Nanobody edits against a cytosolic protein from Bacillaceae

A lone cysteine, the only one in the chain, lay near the end of a helix in the target, a cytosolic protein from Bacillaceae. Around it stretched a lysine-rich surface of helices and loops. All structures and binding outcomes described here were predictions drawn from modelled interfaces, and none was measured.

Target sequence: MVQSAADFVAHWVPERFVSLTSSFYSESKTIQELWKVVRQCNKTTNFSTGDKAFTKDQELTIGLKAIKEFVMKIKSGATMNKGKFAYFNGIVNNLMDKFYFDSEFMGA

Starting nanobody sequence: QVQLQESGGGLVQAGGSLRLSCAASGSVSIFVNSGWYRQAPGKQRELLASITSGGRTNYADSVKDRFTISRDNAKNTVYLQINSLKPEDTAVYYCNSWAFSSGSPLREYWGQGTQVTVSS

Computed backbone of the complex, before any changes:
Amino acid sequence: MVQSAADFVAHWVPERFVSLTSSFYSESKTIQELWKVVRQCNKTTNFSTGDKAFTKDQELTIGLKAIKEFVMKIKSGATMNKGKFAYFNGIVNNLMDKFYFDSEFMGA
Amino acid sequence: QVQLQESGGGLVQAGGSLRLSCAASGSVSIFVNSGWYRQAPGKQRELLASITSGGRTNYADSVKDRFTISRDNAKNTVYLQINSLKPEDTAVYYCNSWAFSSGSPLREYWGQGTQVTVSS
């Protein structure tokens, strides 16, 4: 059987993110770069404790939602003047800003 | 090739203020995450403040009441306003950014640093 691009994605990218994203992108490097955006958006949270604002599971949930929104924007013909990664970065930040103050999502 | 350039450092009397700037040159698509660090002689480099492209900020407790990080997305420039300066703030100040450039994957970039010296 021909292996998919997902088989070449580094192990530090969550399997569920790879599975969903590989339905839309054939290049493993693209999938890895999209996940790096999610990770970097989560890195600037709480300096006092060094903790990220979102847990590993919350980070993954946001990443999955961001990919779904990203694909919908592409299908609707959205203009991506600074390129796809810059656009995806905007989606991730918007979702993180939204969910950071959502007590049901944060489990408070 | 992306290069970060700090400016705005110098000699200032205690109680004074400086505004540090970090400008990017080259084909930067977007800064995903930016920060300011400092390193005094004989000390470890410490993170002072960070900002995302969406404007979410965080600060080290030691500086949160005196330092303000900001950005100008149109200019791809990150600023650090440093107020009420004390001799212990004397250090080399570095900016750091994770950014996409044209044709490149997401990478970490550092400036060469700008000296801040606070006299008593």

Residues were numbered sequentially along each chain, without an antibody numbering scheme. Each design was made from, and compared with, the best one so far, called the template. The first template was the starting nanobody, which the model could not place on the target with confidence.

1. The first design changed the binder's asparagine 33 to glutamate in CDR1 and tryptophan 98 to phenylalanine in CDR3. Neither original residue had dependable contacts. Predicted binding was reduced. The variant's placement was also uncertain, so contacts could not explain the loss.

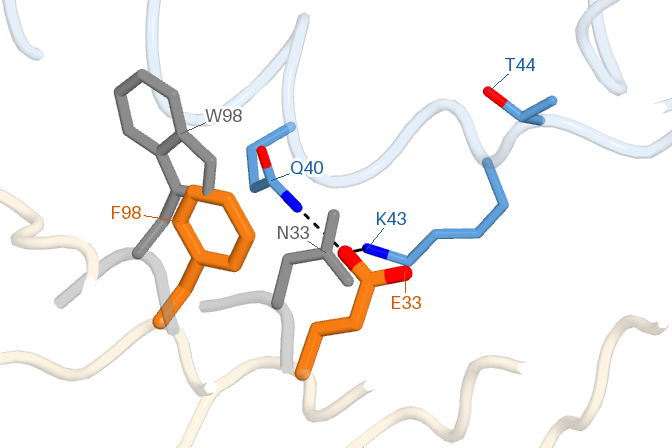
Asparagine 33 to glutamate and tryptophan 98 to phenylalanine are shown with target Gln40, Lys43 and Thr44, with old side chains gray, new ones orange and target residues blue. Throughout, dashed lines are the polar contacts of just the one model drawn; some don't hold up in repeat predictions, and the text doesn't count them.

2. Serine 29 to tryptophan in CDR1 was combined with phenylalanine 100 to arginine and leucine 106 to lysine in CDR3, all positions without established partners. This design was less likely to bind, by the model, and no reliable complex emerged. Added positive charge may have suited the lysine-rich surface poorly, but no structure supported that inference.

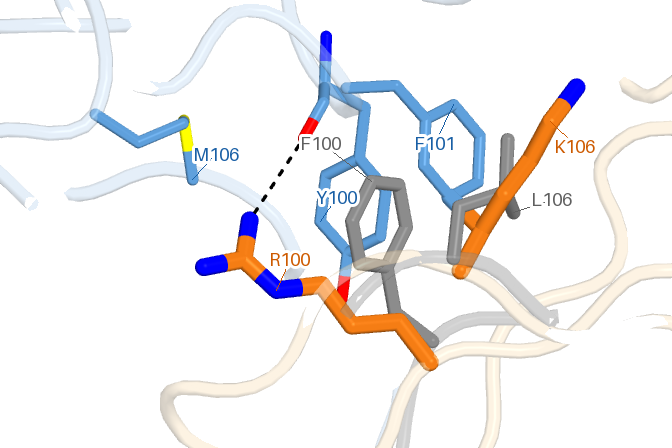
Leucine 106 to lysine and phenylalanine 100 to arginine appear with the target's Tyr100, Phe101 and Met106, the old binder laid onto the new pose.

3. Serine 29 to tyrosine was tested alone, again with no known contacts for the serine. Predicted binding was essentially unchanged. The aromatic ring left the nanobody's position unresolved, and the starting sequence remained the template.

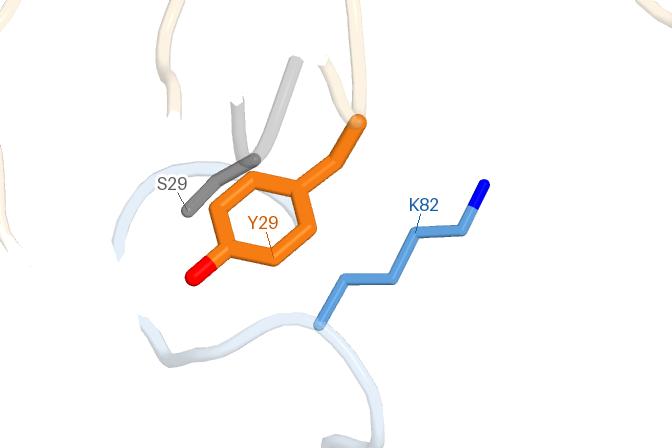
Serine 29 to tyrosine is shown with target Lys82.

4. Valine 32 to methionine in CDR1 was paired with tryptophan 98 to histidine, neither old side chain having a defined place on the target. The result was a predicted loss, with no trustworthy interface to interpret. Both designs that replaced the binder's Trp98 had fared worse, although each carried another edit.

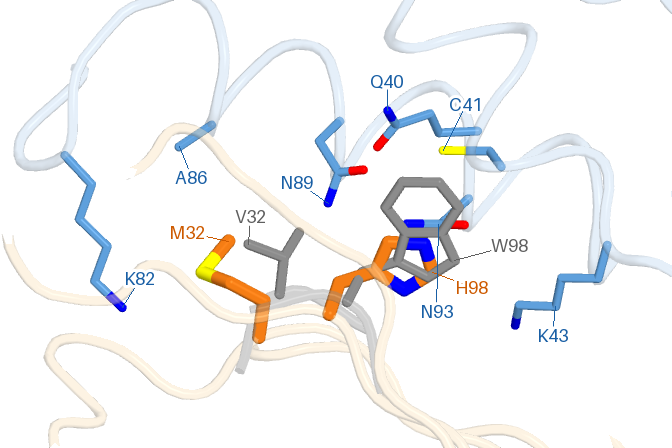
Valine 32 to methionine and tryptophan 98 to histidine appear with target Gln40, Lys43 and Asn89, among others, the old binder laid onto the new pose.

5. Proline 105 to alanine altered a CDR3 residue whose contacts were unknown. Predicted binding was stronger, and this design became the template. The nanobody now docked with confidence, although Ala105 itself only grazed target Glu33. Proline restricts the backbone, so its removal probably let the loop adopt a shape that fitted the target.

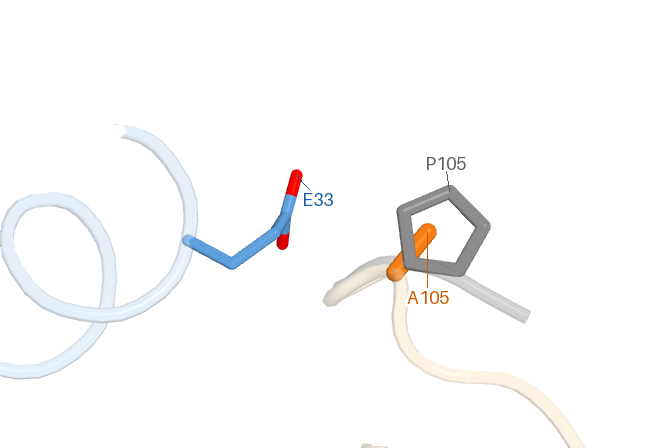
Proline 105 to alanine is shown with target Glu33.

6. The next edits were valine 32 to proline, threonine 52 to aspartate in CDR2, and phenylalanine 100 to asparagine. The valine had rested against target Gln40 and Asn89, the threonine had brushed Cys41 and Asn93, and the phenylalanine had packed against Val37 and Phe85. Predicted binding was weaker, and the docking became uncertain again. A polar residue facing that hydrophobic pair was a plausible cause, as was a proline constraining CDR1.

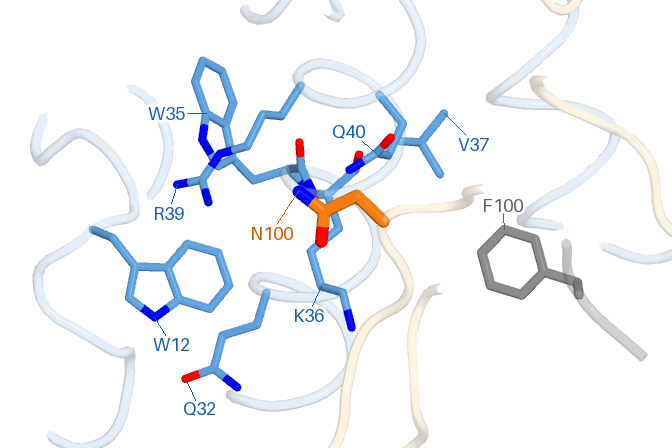
Phenylalanine 100 to asparagine appears with target Trp35, Lys36, Val37 and Gln40, among others, the variant laid onto the earlier design's pose.

7. Phenylalanine 100 to tyrosine was combined with alanine 105 to glutamate. In the template, the ring lay against target Val37 and Phe85, and the alanine just reached Glu33. A large predicted loss followed, and the model could no longer place the binder reliably. The tyrosine hydroxyl might have been unwelcome among nonpolar groups, or the glutamate repelled by target Glu33; this design could not distinguish the two.

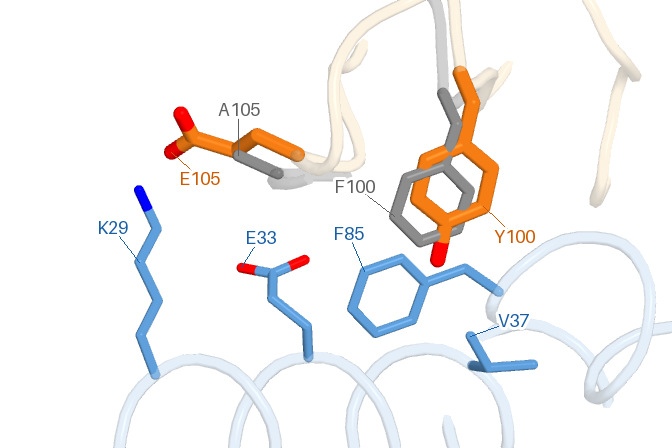
Phenylalanine 100 to tyrosine and alanine 105 to glutamate are shown with target Lys29, Glu33, Val37 and Phe85.

8. Glycine 103 to aspartate, at a CDR3 position with no consistent target contact, accompanied alanine 105 to glutamate, beside target Glu33. Predicted binding was improved, and both edits entered the template. Asp103 packed against target Gly83 and Lys84, formed a salt bridge with Lys84, and hydrogen-bonded to the backbone of Lys84 and Phe85. Glu105 lay against target Lys29 and formed a salt bridge with it, despite the like charge of Glu33 nearby.

Elsewhere, the binder's Ser29 gained a hydrogen bond to the backbone of target Lys82, Leu47 met target Thr45, and Thr52 settled against Cys41, while Ser104 and Leu106 lost their packing on target Phe85 and Gln40, respectively. Pairing acids with lysines probably drove the gain, though neither edit was isolated. Since Glu105 was tolerated here, the tyrosine became the likelier cause of the preceding loss.

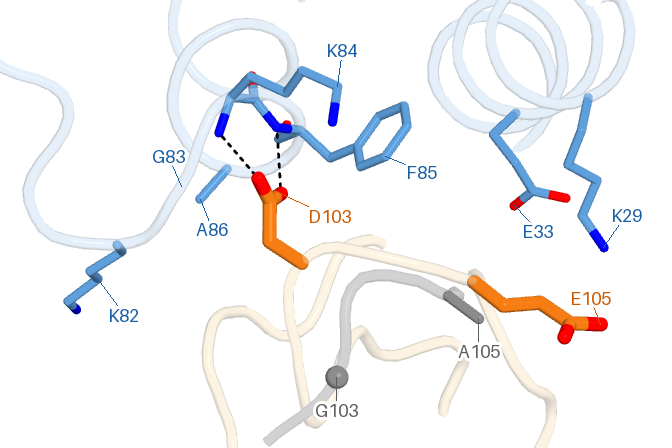
Glycine 103 to aspartate and alanine 105 to glutamate appear with target Lys29, Glu33 and Lys82 through Ala86, the old binder laid onto the new pose.

9. Isoleucine 30 to glutamate in CDR1 and glycine 54 to asparagine in CDR2 were made together with aspartate 103 to glycine. The isoleucine had packed on target Ala86, the glycine had skirted Asn93 and Asp97, and the aspartate had gripped the stretch from Gly83 to Phe85. Predicted binding was far weaker, with no dependable docking. Losing the aspartate's bonds probably contributed, but an earlier template had docked with Gly103, so the other edits may also have mattered.

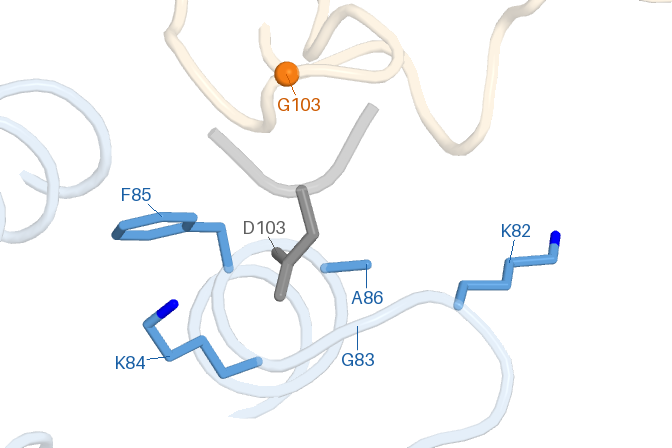
Aspartate 103 to glycine appears with target Lys82 through Ala86, the variant laid onto the earlier design's pose.

10. Valine 32 to isoleucine added a carbon to a side chain lying against target Gln40 and Asn89. This edit was expected to hurt binding, and it was not kept. The isoleucine touched the same residues, and the binder's Asp103 gained packing on target Phe85, so the contacts offered no explanation for the decline.

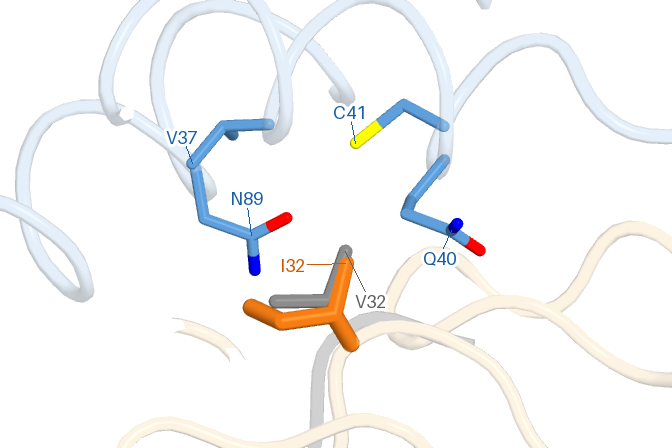
Valine 32 to isoleucine is shown with target Val37, Gln40, Cys41 and Asn89.

11. Serine 29 to asparagine was paired with tyrosine 59 to phenylalanine in CDR2. The serine had hydrogen-bonded to the backbone of target Lys82, while the tyrosine had bonded through its own backbone to Thr45. The pair brought a predicted gain and was carried forward. Both bonds persisted, and Asn29 now also packed against Lys82. The binder's Leu106 regained target Gln40, whereas Asn33 lost its packing on Lys43. The asparagine's longer reach may have helped, but its share could not be separated from that of Phe59.

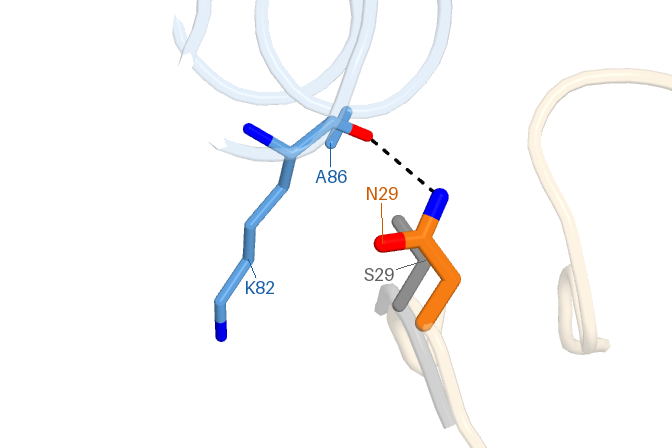
Serine 29 to asparagine is shown with target Lys82 and Ala86.

12. Isoleucine 30 to threonine, serine 50 to alanine in CDR2, and phenylalanine 100 to leucine came next. The isoleucine had contacted target Ala86, the serine had lightly touched Lys43, and the phenylalanine had spanned Val37 and Phe85. Predicted binding was greatly reduced. Thr30 only skimmed target Lys82, Ala86 and Asn89, and Ala50 grazed Thr44. Leu100 packed on Phe85 and Ala86 but missed Val37. The binder's Tyr37, Thr52 and Phe59 also lost their hold on target Lys43, Cys41 and Thr45, respectively. Smaller side chains at positions 30 and 100 probably loosened the fit.

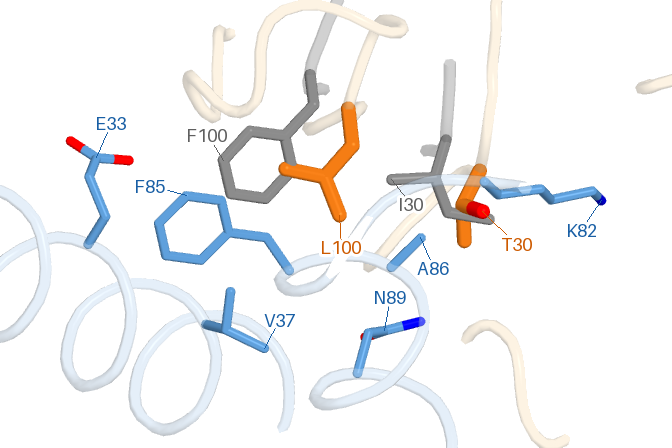
Phenylalanine 100 to leucine and isoleucine 30 to threonine are shown with target Val37, Lys82, Phe85, Ala86 and Asn89, among others.

13. Phenylalanine 59 to asparagine was combined with phenylalanine 100 to valine. The former residue had a backbone hydrogen bond to target Thr45, and the latter covered Val37 and Phe85. By the model, this design was much less likely to bind. Asn59 lost the bond and merely brushed target Phe47, while Val100 retained only Phe85. The binder's Ser104 gained packing on Phe85, but Tyr37, Leu47 and Asp103 lost contact with target Lys43, Thr45 and Gly83, respectively. Valine was probably too short to span the hydrophobic patch.

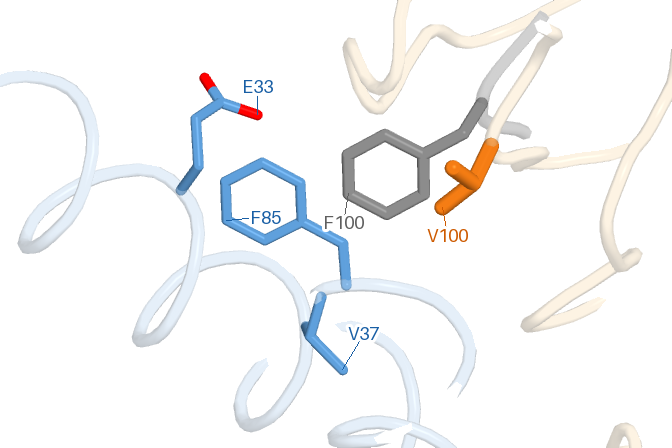
Phenylalanine 100 to valine is shown with target Glu33, Val37 and Phe85.

14. Serine 53 to phenylalanine in CDR2 was made alongside aspartate 103 to glycine. The serine had hydrogen-bonded to target Asn89 and Asn93, and the aspartate had held Lys84 and its neighbours. Together the edits were expected to hurt binding severely, and no convincing complex remained. Neither new side chain could make those polar bonds, and the bulky ring may also have crowded the target helix.

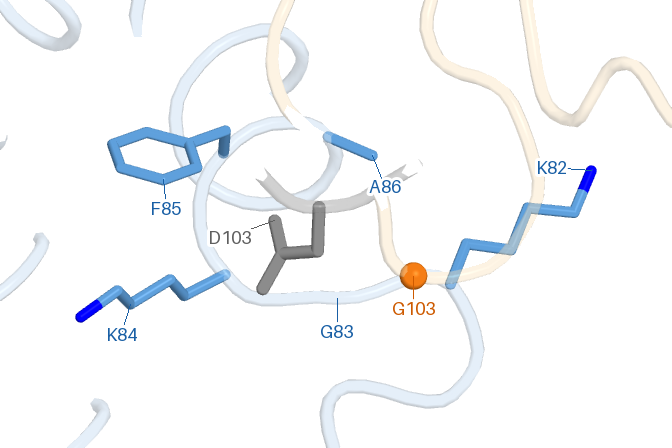
Aspartate 103 to glycine is shown with target Lys82 through Ala86.

15. Phenylalanine 59 to asparagine was tested alone, at the residue whose backbone bonded to target Thr45. Predicted binding stayed about level, and the template was retained. The bond survived, as suited an interaction that needed no particular side chain. The binder's Asn33 gained packing on target Lys43 but lost a hydrogen bond to Gln40. This tolerance pointed to Val100 as the main liability in design 13.

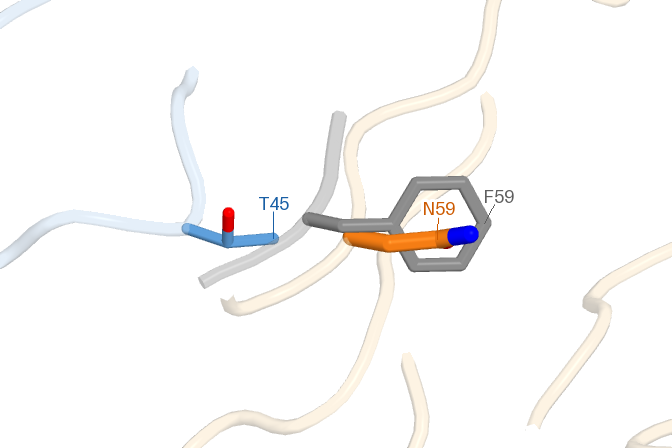
Phenylalanine 59 to asparagine is shown with target Thr45.

16. Threonine 52 to isoleucine, phenylalanine 100 to glycine and leucine 106 to phenylalanine were introduced together. The threonine had lain against target Cys41, and the phenylalanine against Val37 and Phe85. The leucine had packed on Lys36 and Gln40, its backbone hydrogen-bonded to Glu33 and Lys36. Predicted binding was much weaker, and the binder's position became uncertain. Removing the ring at position 100 probably left the hydrophobic patch uncovered, although either larger replacement could also have interfered.

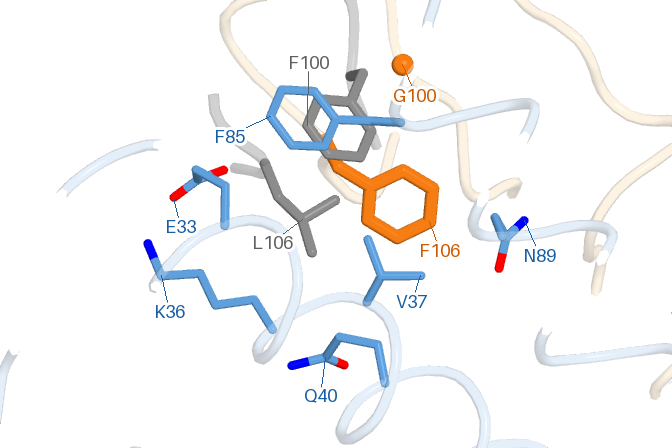
Leucine 106 to phenylalanine and phenylalanine 100 to glycine are shown with target Lys36, Val37, Gln40 and Phe85, among others.

17. Valine 32 to isoleucine and asparagine 33 to aspartate were combined with alanine 99 to leucine in CDR3. The valine had packed on target Gln40, the asparagine had hydrogen-bonded to that residue's side chain and backbone, and the alanine had no stable contact. Predicted binding was improved, and all these edits were kept. Ile32 reached both Gln40 and Asn89, while Leu99 found no steady partner. Asp33 gave up the backbone bond but still hydrogen-bonded to Gln40, packed against Gln40 and Lys43, and formed a salt bridge with Lys43.

The binder's Asn58 gained packing on target Phe47, while Tyr37 lost its hydrogen bond to Lys43, and Asn29 and Leu47 their packing on Lys82 and Thr45. Because Ile32 alone had brought a predicted loss in an earlier template, the new salt bridge was the most plausible source of the gain, although it was never isolated.

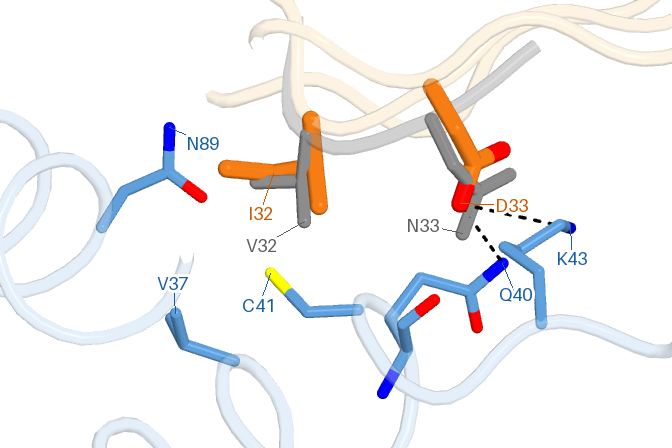
Asparagine 33 to aspartate and valine 32 to isoleucine are shown with target Gln40, Lys43 and Asn89, among others.

Design 17 was the best overall, with a confidently modelled interface and far stronger predicted binding than the start. It differed from the starting nanobody by Asn29, Ile32, Asp33, Phe59, Leu99, Asp103 and Glu105.

Its sequence was: QVQLQESGGGLVQAGGSLRLSCAASGSVNIFIDSGWYRQAPGKQRELLASITSGGRTNFADSVKDRFTISRDNAKNTVYLQINSLKPEDTAVYYCNSWLFSSDSELREYWGQGTQVTVSS

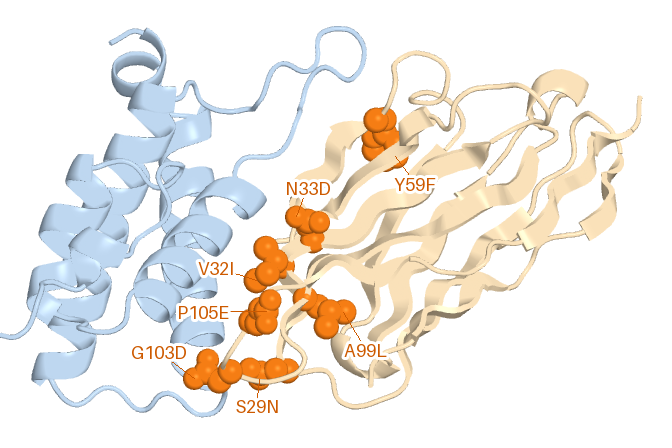
The whole final complex is shown with the target pale blue, the binder pale orange, and side chains that differ from the start as orange spheres.

Overall, the predictions favored a hydrophobic core bordered by acids facing the target's lysines. The binder's Phe100 covered target Val37 and Phe85, supported by Ile30 on Ala86, Trp98 on Gln40, and Leu106 on Lys36 and Gln40. Around them, the binder's Asp33, Asp103 and Glu105 paired with target Lys43, Lys84 and Lys29, respectively. Charge had to match locally: the binder's Arg56 paired with target Asp97, and an acid at position 30 appeared only in a design with a large predicted loss. Small polar residues supplied hydrogen bonds, from Asn29 to the backbone of target Lys82 and from Ser53 to Asn89 and Asn93. Position 59 tolerated both aromatic and polar side chains.

The predictions argued against proline at binder position 105, and against replacing Asp103 or, above all, Phe100. Those replacements always came with other edits, but every design that exchanged the phenylalanine, even for tyrosine or leucine, was predicted to bind more weakly.